# Mutating a minibinder against a Devosia translational machinery protein

The target is a translational machinery protein from Devosia sp., possibly a single domain of it.

Target sequence: MHTHALVWIDHQQARIFHIGLEEATEQVIHDDAPQHHLHRKSEHADRRDDAAQQTFLGEVAQTLASAKGIMIVGPGQARTEFSNFLRDKFPRLDAKVWAVEAMDHPTDAQIVAHGRRYFRTAERMHN

Starting binder sequence: PPPPEALSDETLEALEEEYERKIRESEEASAPYNAPAADGGEAGREAYRGMMYRFPLRMFLNQLRAVRRERAQ

Here is the predicted structure of the unmutated complex.
């Protein structure tokens, strides 16, 4: 049975919801070094900061391997950073990204309801 | 019209840029209506319509990028 995935992500954590027909499960992955996301552009050349970010984003990407469609959401730039990371490093997952959208801090119930509504409608549009 | 696999590299690049622009412009138009994840009134419905408008654009963009990546290997 194929499920869809919704990833809510900010610079401190990712909440990954695998949404099936009648069930949903959640995984939470914490960014071990969230301060690295607040540095200046010159700090982006620091290989340790880049490696920590790539480790965090790579762990998130690995939770998505079985997803049929992926929705990436979040309140800030982390959603765009993760989308770009998938495009650069995980092209097979990038092909499954159906949406990258702004979303403020939702409850778990709000995320699941939103994901089910979105994926149901998006599947009808997909041929 | 020919599928992305039949298009030249120059055409693929131009289409990728065009669809990135279309998505960005749509996102900017939706920004005044950004709603929380929860159901909302008219703002929530407008944000949702924007997401549904962008869906086919993103699927095509993903296809363009996949073809370009394969050719670059």
């Amino acid at each position: 049975m194929h499920t869809h995935a919704l990833v809510w992500i900010d610079h401190q954590q990712a909440r990954i919801f695998h949404i099936g027909l009648e069930e949903a499960t959640e995984q939470v992955i914490h960014d071990d070094a969230p301060q690295h996301h607040l540095h200046r552009k010159s700090e982006h050349a620091d290989r340790r900061d880049d490696a920590a970010q790539q480790t965090f984003l790579g762990e998130v990407a690995q939770t998505l391997a079985s997803a049929k469609g992926i929705m990436i959401v979040g309140p800030g730039q982390a959603r765009t950073e993760f989308s770009n990371f998938l495009r650069d490093k995980f092209p097979r997952l990038d092909a499954k990204v159906w949406a990258v959208e702004a979303m403020d801090h939702p409850t778990d119930a709000q995320i699941v309801a939103h994901g089910r509504r979105y994926f149901r409608t998006a599947e009808r549009m997909h041929n | 019209p020919p599928p992305p696999e039949a298009l030249s590299d120059e055409t693929l690049e131009a289409l990728e840029e065009e669809y990135e622009r279309k998505i960005r412009e749509s996102e900017e138009a939706s920004a005044p209506y950004n709603a929380p994840a929860a159901d909302g009134g008219e703002a929530g419905r407008e944000a949702y319509r924007g997401m549904m408008y962008r869906f086919p654009l993103r699927m095509f963009l993903n296809q363009l990028r996949a073809v370009r990546r394969e050719r670059a290997q």

All structures and binding changes described here are computational predictions, not experimental observations.

## Design 1: N to G at position 62

Would N to G at binder position 62 be a step backward?

Prediction: Yes, binding worsens sharply. In the starting design, our first reference, N62 sits on the binder's second helix, rests against target A95 and hydrogen bonds to the backbone of target V97. With glycine, no reliable binding pose emerges. Losing that anchor is a likely cause, and glycine may also loosen the helix.

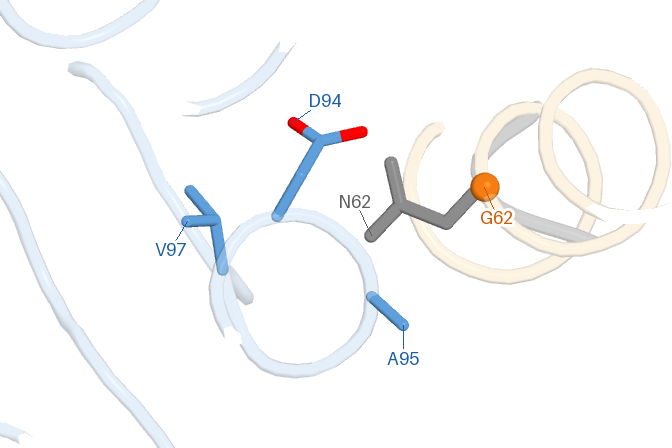
N to G at position 62, overlaid near target D94, A95 and V97, with the old side chain gray, the new residue orange and the target blue. In every panel, a dashed line is a polar contact in that particular model; the text follows the consensus of the predictions, so the two can differ.

## Design 2: R to E at position 45

Would R to E at position 45, on the second helix, be a gain or a loss?

Prediction: A gain. Binder R45 has no lasting contact with the target, whereas E45 forms a salt bridge with target R117. Binder M52 also picks up contacts with target A122 and M125. Trading a positive charge for a negative one near an arginine plausibly explains the improvement. This design becomes the reference.

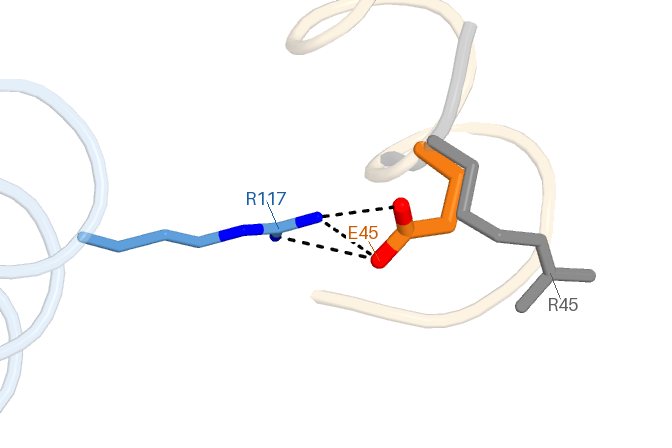
R to E at position 45, with target R117.

## Design 3: Y to A at position 48, R to N at position 54

Can a binder with Y to A at position 48 and R to N at position 54 out-bind the reference?

Prediction: No, it falls far short. Both residues lie on the second helix. Y48 leans on target R117 and Y118 and hydrogen bonds to T121 and the R117 backbone, while binder R54 pairs with target E101. Without the ring and the charge, the binder cannot be placed with confidence. This design cannot tell us how the blame divides, and both mutations are dropped.

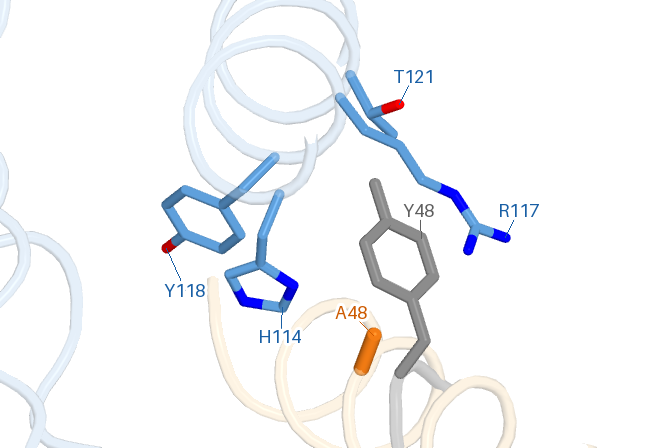
Y to A at position 48, overlaid near target H114, R117, Y118 and T121.

## Design 4: R to V at position 54

Is R to V at position 54 better, worse or a tie?

Prediction: Much worse. The salt bridge from binder R54 to target E101 disappears, valine finds no stable partner, and the binder adopts another pose. Changing this position alone is therefore enough to do serious damage, probably because a short, uncharged side chain cannot pair with the glutamate.

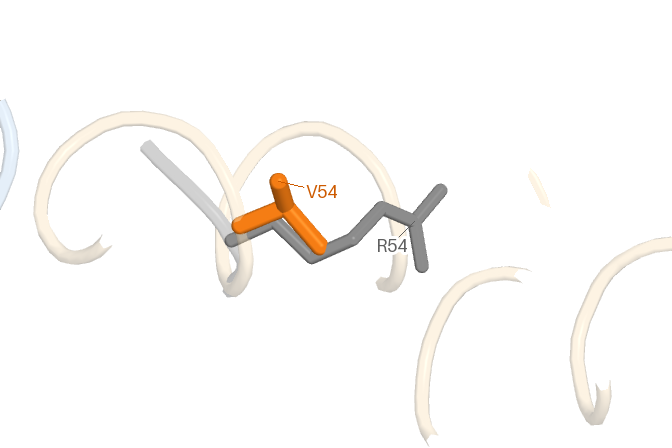
R to V at position 54, in an overlay of the two designs.

## Design 5: R to K at position 58

What happens to binding with R to K at position 58?

Prediction: It likely drops steeply. Binder R58, on the second helix, lies against target V97, W98 and V100. Lysine holds none of these contacts, and the binder docks differently. Positive charge is evidently not enough, so arginine's reach and broad, flat guanidinium group may be what suits this surface.

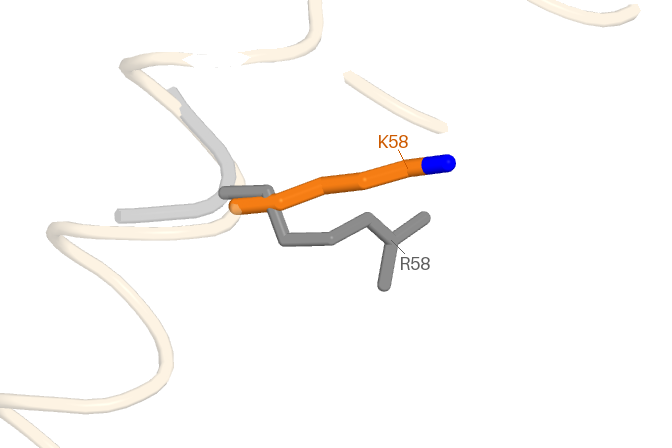
R to K at position 58, in an overlay of the two designs.

## Design 6: D to E at position 39

How would D to E at position 39 change the binder's engagement with the target?

Prediction: It weakens engagement greatly. D39, in the loop between the binder's helices, hydrogen bonds to target Q110. E39 only grazes Q110, and binder M52 loses touch with target A122. The charge is unchanged, which suggests that one extra carbon spoils the geometry of the hydrogen bond.

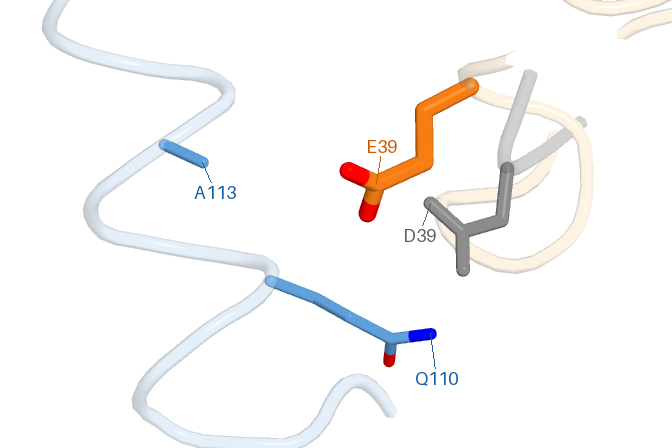
D to E at position 39, overlaid near target Q110 and A113.

## Design 7: R to E at position 58

Would R to E at position 58 set this binder back?

Prediction: Yes, binding worsens by a wide margin. Glutamate keeps none of the arginine's contacts with target V97, W98 and V100, and the pose changes. Since lysine also fares badly, charge reversal cannot be the whole story. The position seems to need arginine's shape.

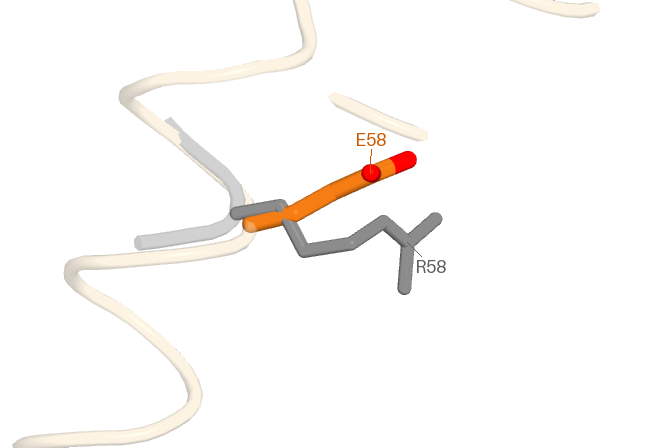
R to E at position 58, in an overlay of the two designs.

## Design 8: E to R at position 20

Would E to R at position 20, on the first helix, be a gain or a loss?

Prediction: Neither one. Binder E20 only brushes target R87, and R20 has no persistent contact. Meanwhile, binder R65 gives up its like-charge encounter with target R87 and forms a salt bridge with target D94. That looks favorable but brings no net benefit, so the reference keeps E20.

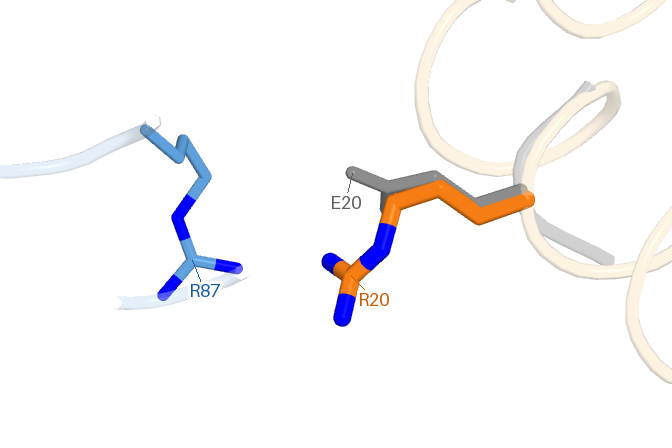
E to R at position 20, with target R87.

## Design 9: E to Y at position 45

Can E to Y at position 45 out-bind the reference?

Prediction: No, it falls well short. Tyrosine gives up the salt bridge to target R117 and makes no stable contact in exchange. The pose shifts, and binder M52 comes away from target A122. With both arginine and tyrosine trailing glutamate, negative charge appears to be what this position contributes.

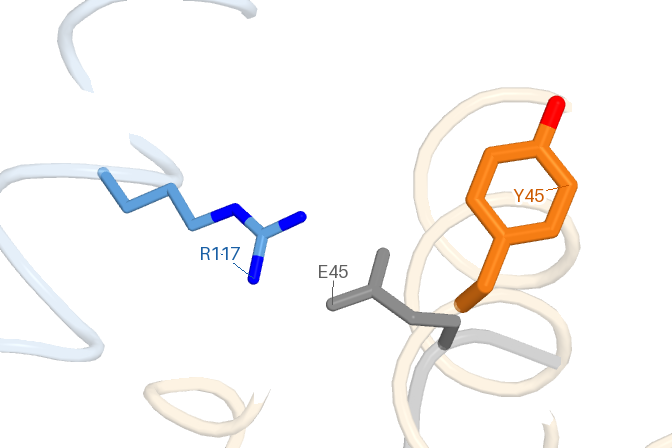
E to Y at position 45, with target R117.

## Design 10: M to T at position 52, R to W at position 69

Is M to T at position 52 together with R to W at position 69 better, worse or a tie?

Prediction: A tie. On the binder's second helix, M52 spans target Y118, T121, A122 and M125, while the shorter threonine just skims T121 and M125. Farther along, W69 keeps the arginine's contact with target P91 but loses its salt bridge to D94. Binder M51 gains a contact with target Y118. The mutations may each be harmless or may offset one another, and neither is kept.

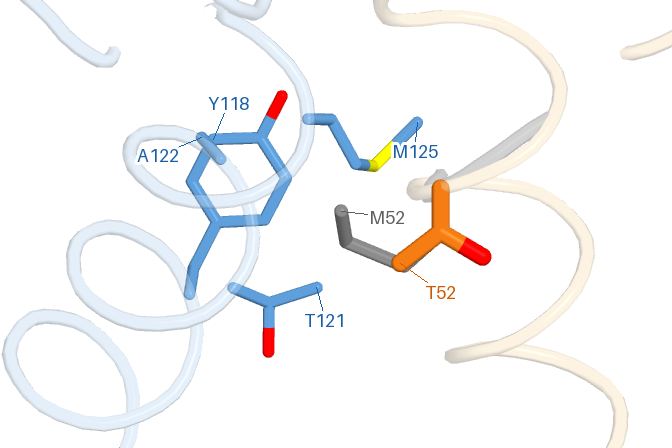
M to T at position 52, with target Y118, T121, A122 and M125.

## Design 11: L to V at position 64

What happens to binding with L to V at position 64?

Prediction: It likely goes down a long way. Binder L64 has no regular contact with the target, yet the valine variant yields no trustworthy pose. Interface contacts do not explain this. Valine is smaller and less comfortable in helices than leucine, so it may disturb the second helix or the binder's own core.

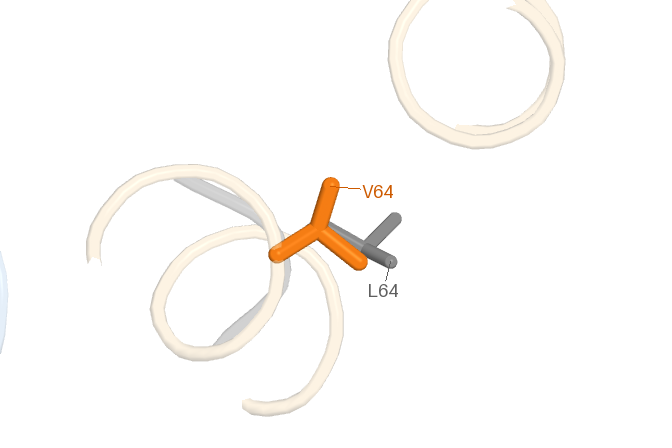
L to V at position 64, in an overlay of the two designs.

## Design 12: Y to M at position 48

How would Y to M at position 48 change engagement with the target?

Prediction: It leaves engagement about the same. Methionine still rests on target R117 but loses the tyrosine's hydrogen bonds and its contact with target Y118. Binder M51 now reaches Y118, and binder P36 meets target D104 and P106, which may compensate. The hydrogen bonds look dispensable, though the reference stays as it is.

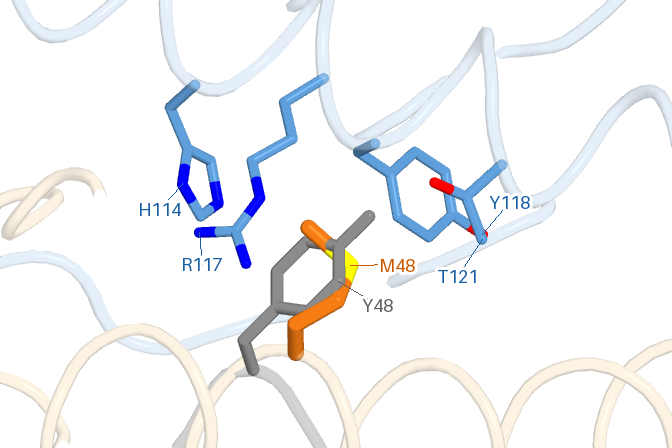
Y to M at position 48, with target H114, R117, Y118 and T121.

## Design 13: Y to F at position 48

Would Y to F at position 48 be a step backward?

Prediction: No, a step forward. Removing the hydroxyl leaves a ring that sits against target R117, Y118 and T121 without either of the tyrosine's hydrogen bonds. Phenylalanine covers more of this patch than methionine does, and it may beat tyrosine by avoiding the cost of burying a polar group. This design, carrying E45 and F48, is the new reference.

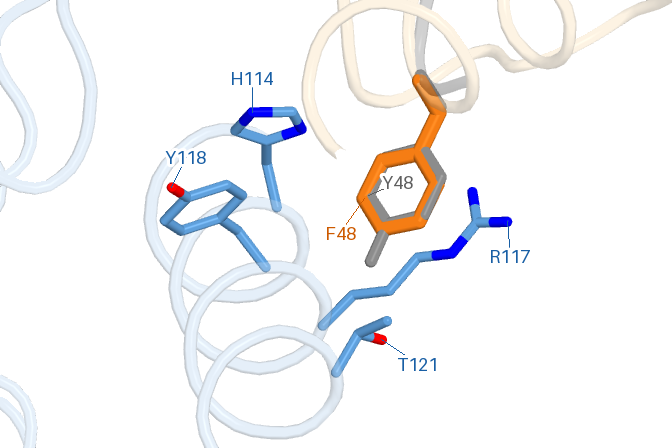
Y to F at position 48, with target H114, R117, Y118 and T121.

## Design 14: A to P at position 35

Would A to P at position 35, in the binder's loop, be a gain or a loss?

Prediction: Neither one. A35 has no consistent partner, whereas P35 touches target M103 and H114 and makes a backbone hydrogen bond to Q110. Binder Y33 adds a backbone hydrogen bond with target D104 and contact with H114. However, binder E27 moves close to the like-charged target E101, which may cancel the benefit. The proline is not retained.

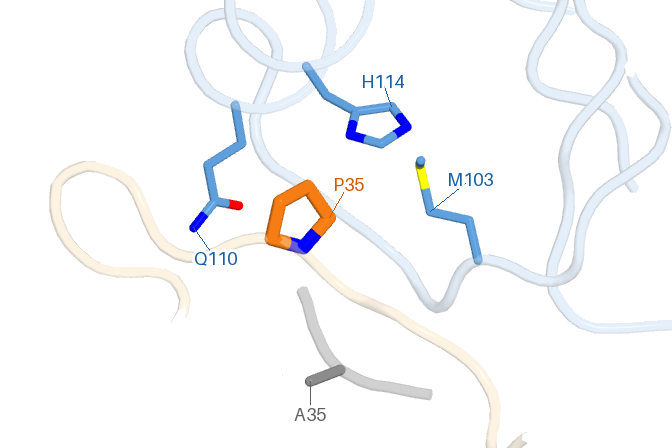
A to P at position 35, overlaid near target M103, Q110 and H114.

## Design 15: M to N at position 51

Can M to N at position 51 out-bind the reference?

Prediction: No, it falls far behind. Binder M51, on the second helix, nestles against target E101, H114 and Y118. With asparagine, no dependable pose is found. A short polar side chain is probably unable to fill the space that the long, nonpolar methionine occupies.

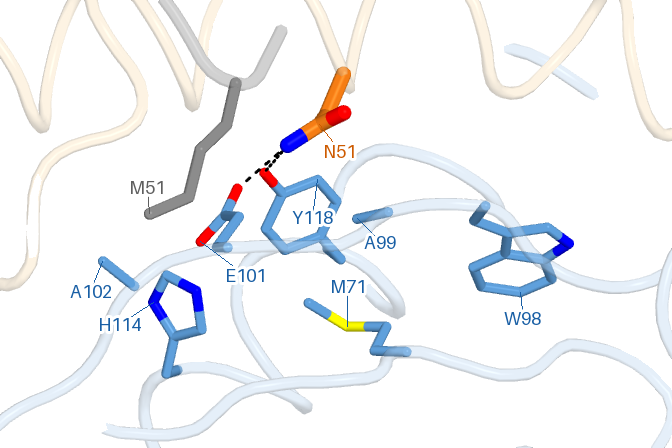
M to N at position 51, with target residues including W98, E101, H114 and Y118.

## Design 16: R to L at position 54

Is R to L at position 54 better, worse or a tie?

Prediction: Far worse. Leucine cannot form the salt bridge to target E101, and the binder's placement becomes uncertain. It is larger than valine and better suited to a helix, yet it also fares badly. That points to the lost charge pair as the shared problem.

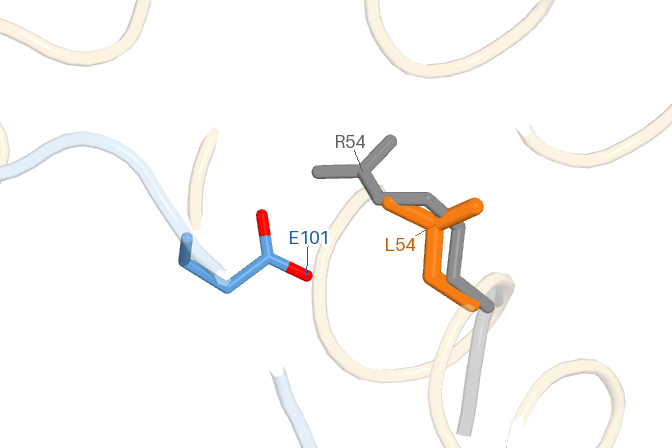
R to L at position 54, overlaid near target E101.

## Design 17: E to A at position 10

What happens to binding with E to A at position 10?

Prediction: It likely stays put. Neither residue engages the target from this spot on the binder's first helix, and alanine generally fits helices well. The reference keeps E10.

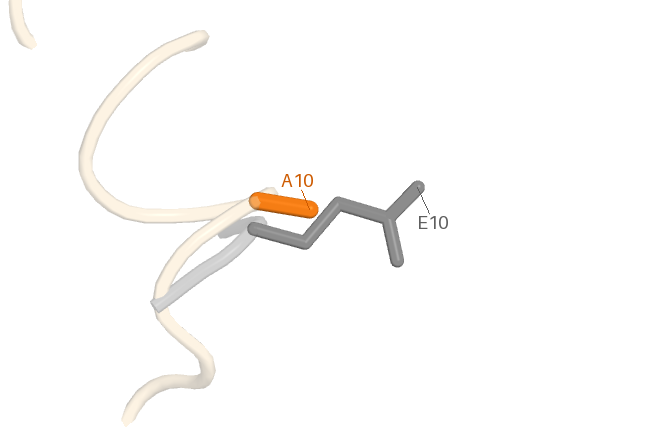
E to A at binder position 10.

## Design 18: P to G at position 36, R to Y at position 69

How would P to G at position 36 plus R to Y at position 69 change engagement?

Prediction: It strengthens engagement. Binder loop position 36 has no sustained target contact before or after. At position 69, the current reference's arginine only rests on target P91, and tyrosine does the same. These contacts do not explain the gain. A ring may suit the proline, although tryptophan gives only a tie in design 10's pairing, or glycine may relax the loop. Neither mutation can claim the credit alone, and both enter the reference.

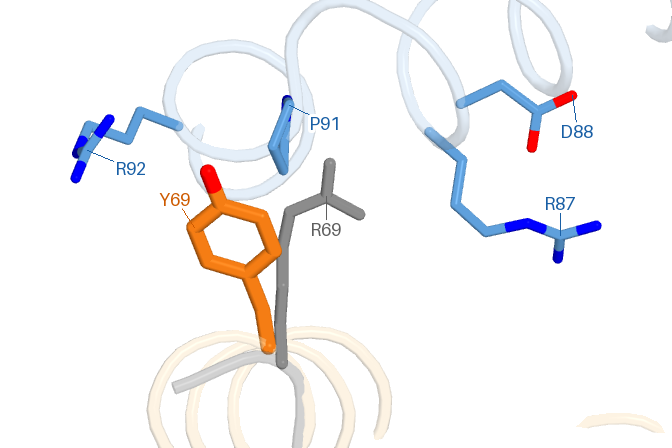
R to Y at position 69, with target R87, D88, P91 and R92.

## Design 19: E to R at position 46

Would E to R at position 46 be a step backward?

Prediction: No, more like standing still. Although it is next to E45 on the binder's second helix, position 46 makes no lasting target contact with either side chain. That probably explains why reversing its charge matters so little. The reference is unchanged.

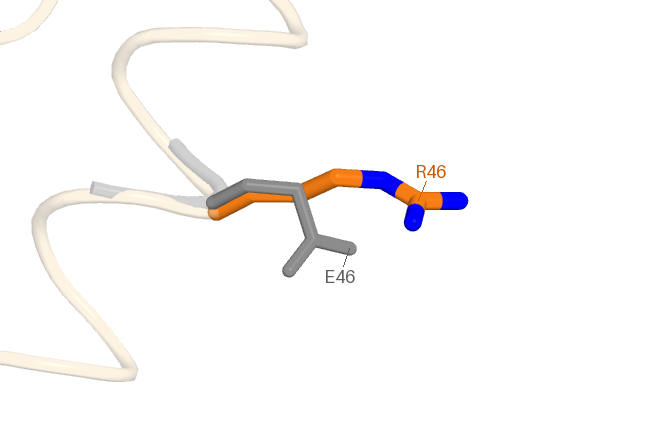
E to R at binder position 46.

## The overall best design

Design 18 comes out on top, with a confidently modelled interface and predicted binding far better than the start. It carries P to G at position 36, R to E at position 45, Y to F at position 48 and R to Y at position 69.

Final binder sequence: PPPPEALSDETLEALEEEYERKIRESEEASAPYNAGAADGGEAGEEAFRGMMYRFPLRMFLNQLRAVRYERAQ

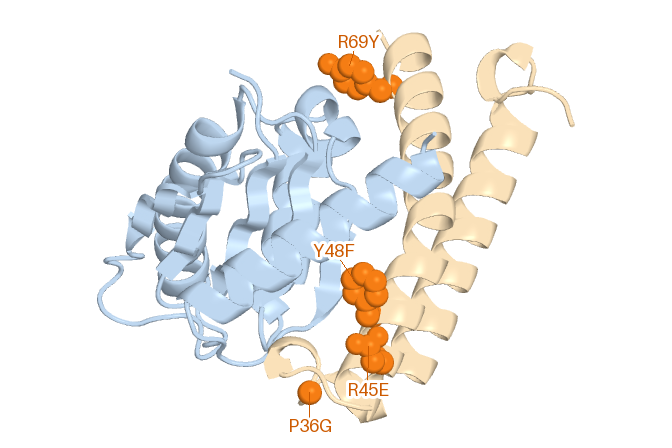
The final complex, with the target pale blue, the binder pale orange and the side chains that differ from the start as orange spheres.

## What this target wants from a binder

The predictions favor an interface carried by the binder's second helix, with matched charges: glutamate at 45 for target R117 and arginine at 54 for target E101. They also favor arginine at 58 against target V97 through V100, asparagine at 62 for the backbone of target A95 and V97, and aspartate at loop position 39 for target Q110.

The preferred nonpolar residues are phenylalanine at 48 over target R117, Y118 and T121, and methionine at 51 against target E101 and H114. Binder F55 and M59 cover target W98 and H126 in the model, though neither is mutated here. Glycine at 36 and tyrosine at 69 are supported only as a pair, while positions 10, 20 and 46 tolerate the changes tried.

The predictions argue against removing the charges at 45 and 54, placing a short polar residue at 51 or putting glycine at 62. They also warn against assuming that similar residues are interchangeable: lysine at 58, glutamate at 39 and valine at 64 each cause a large predicted loss, even though position 64 has no regular contact with the target.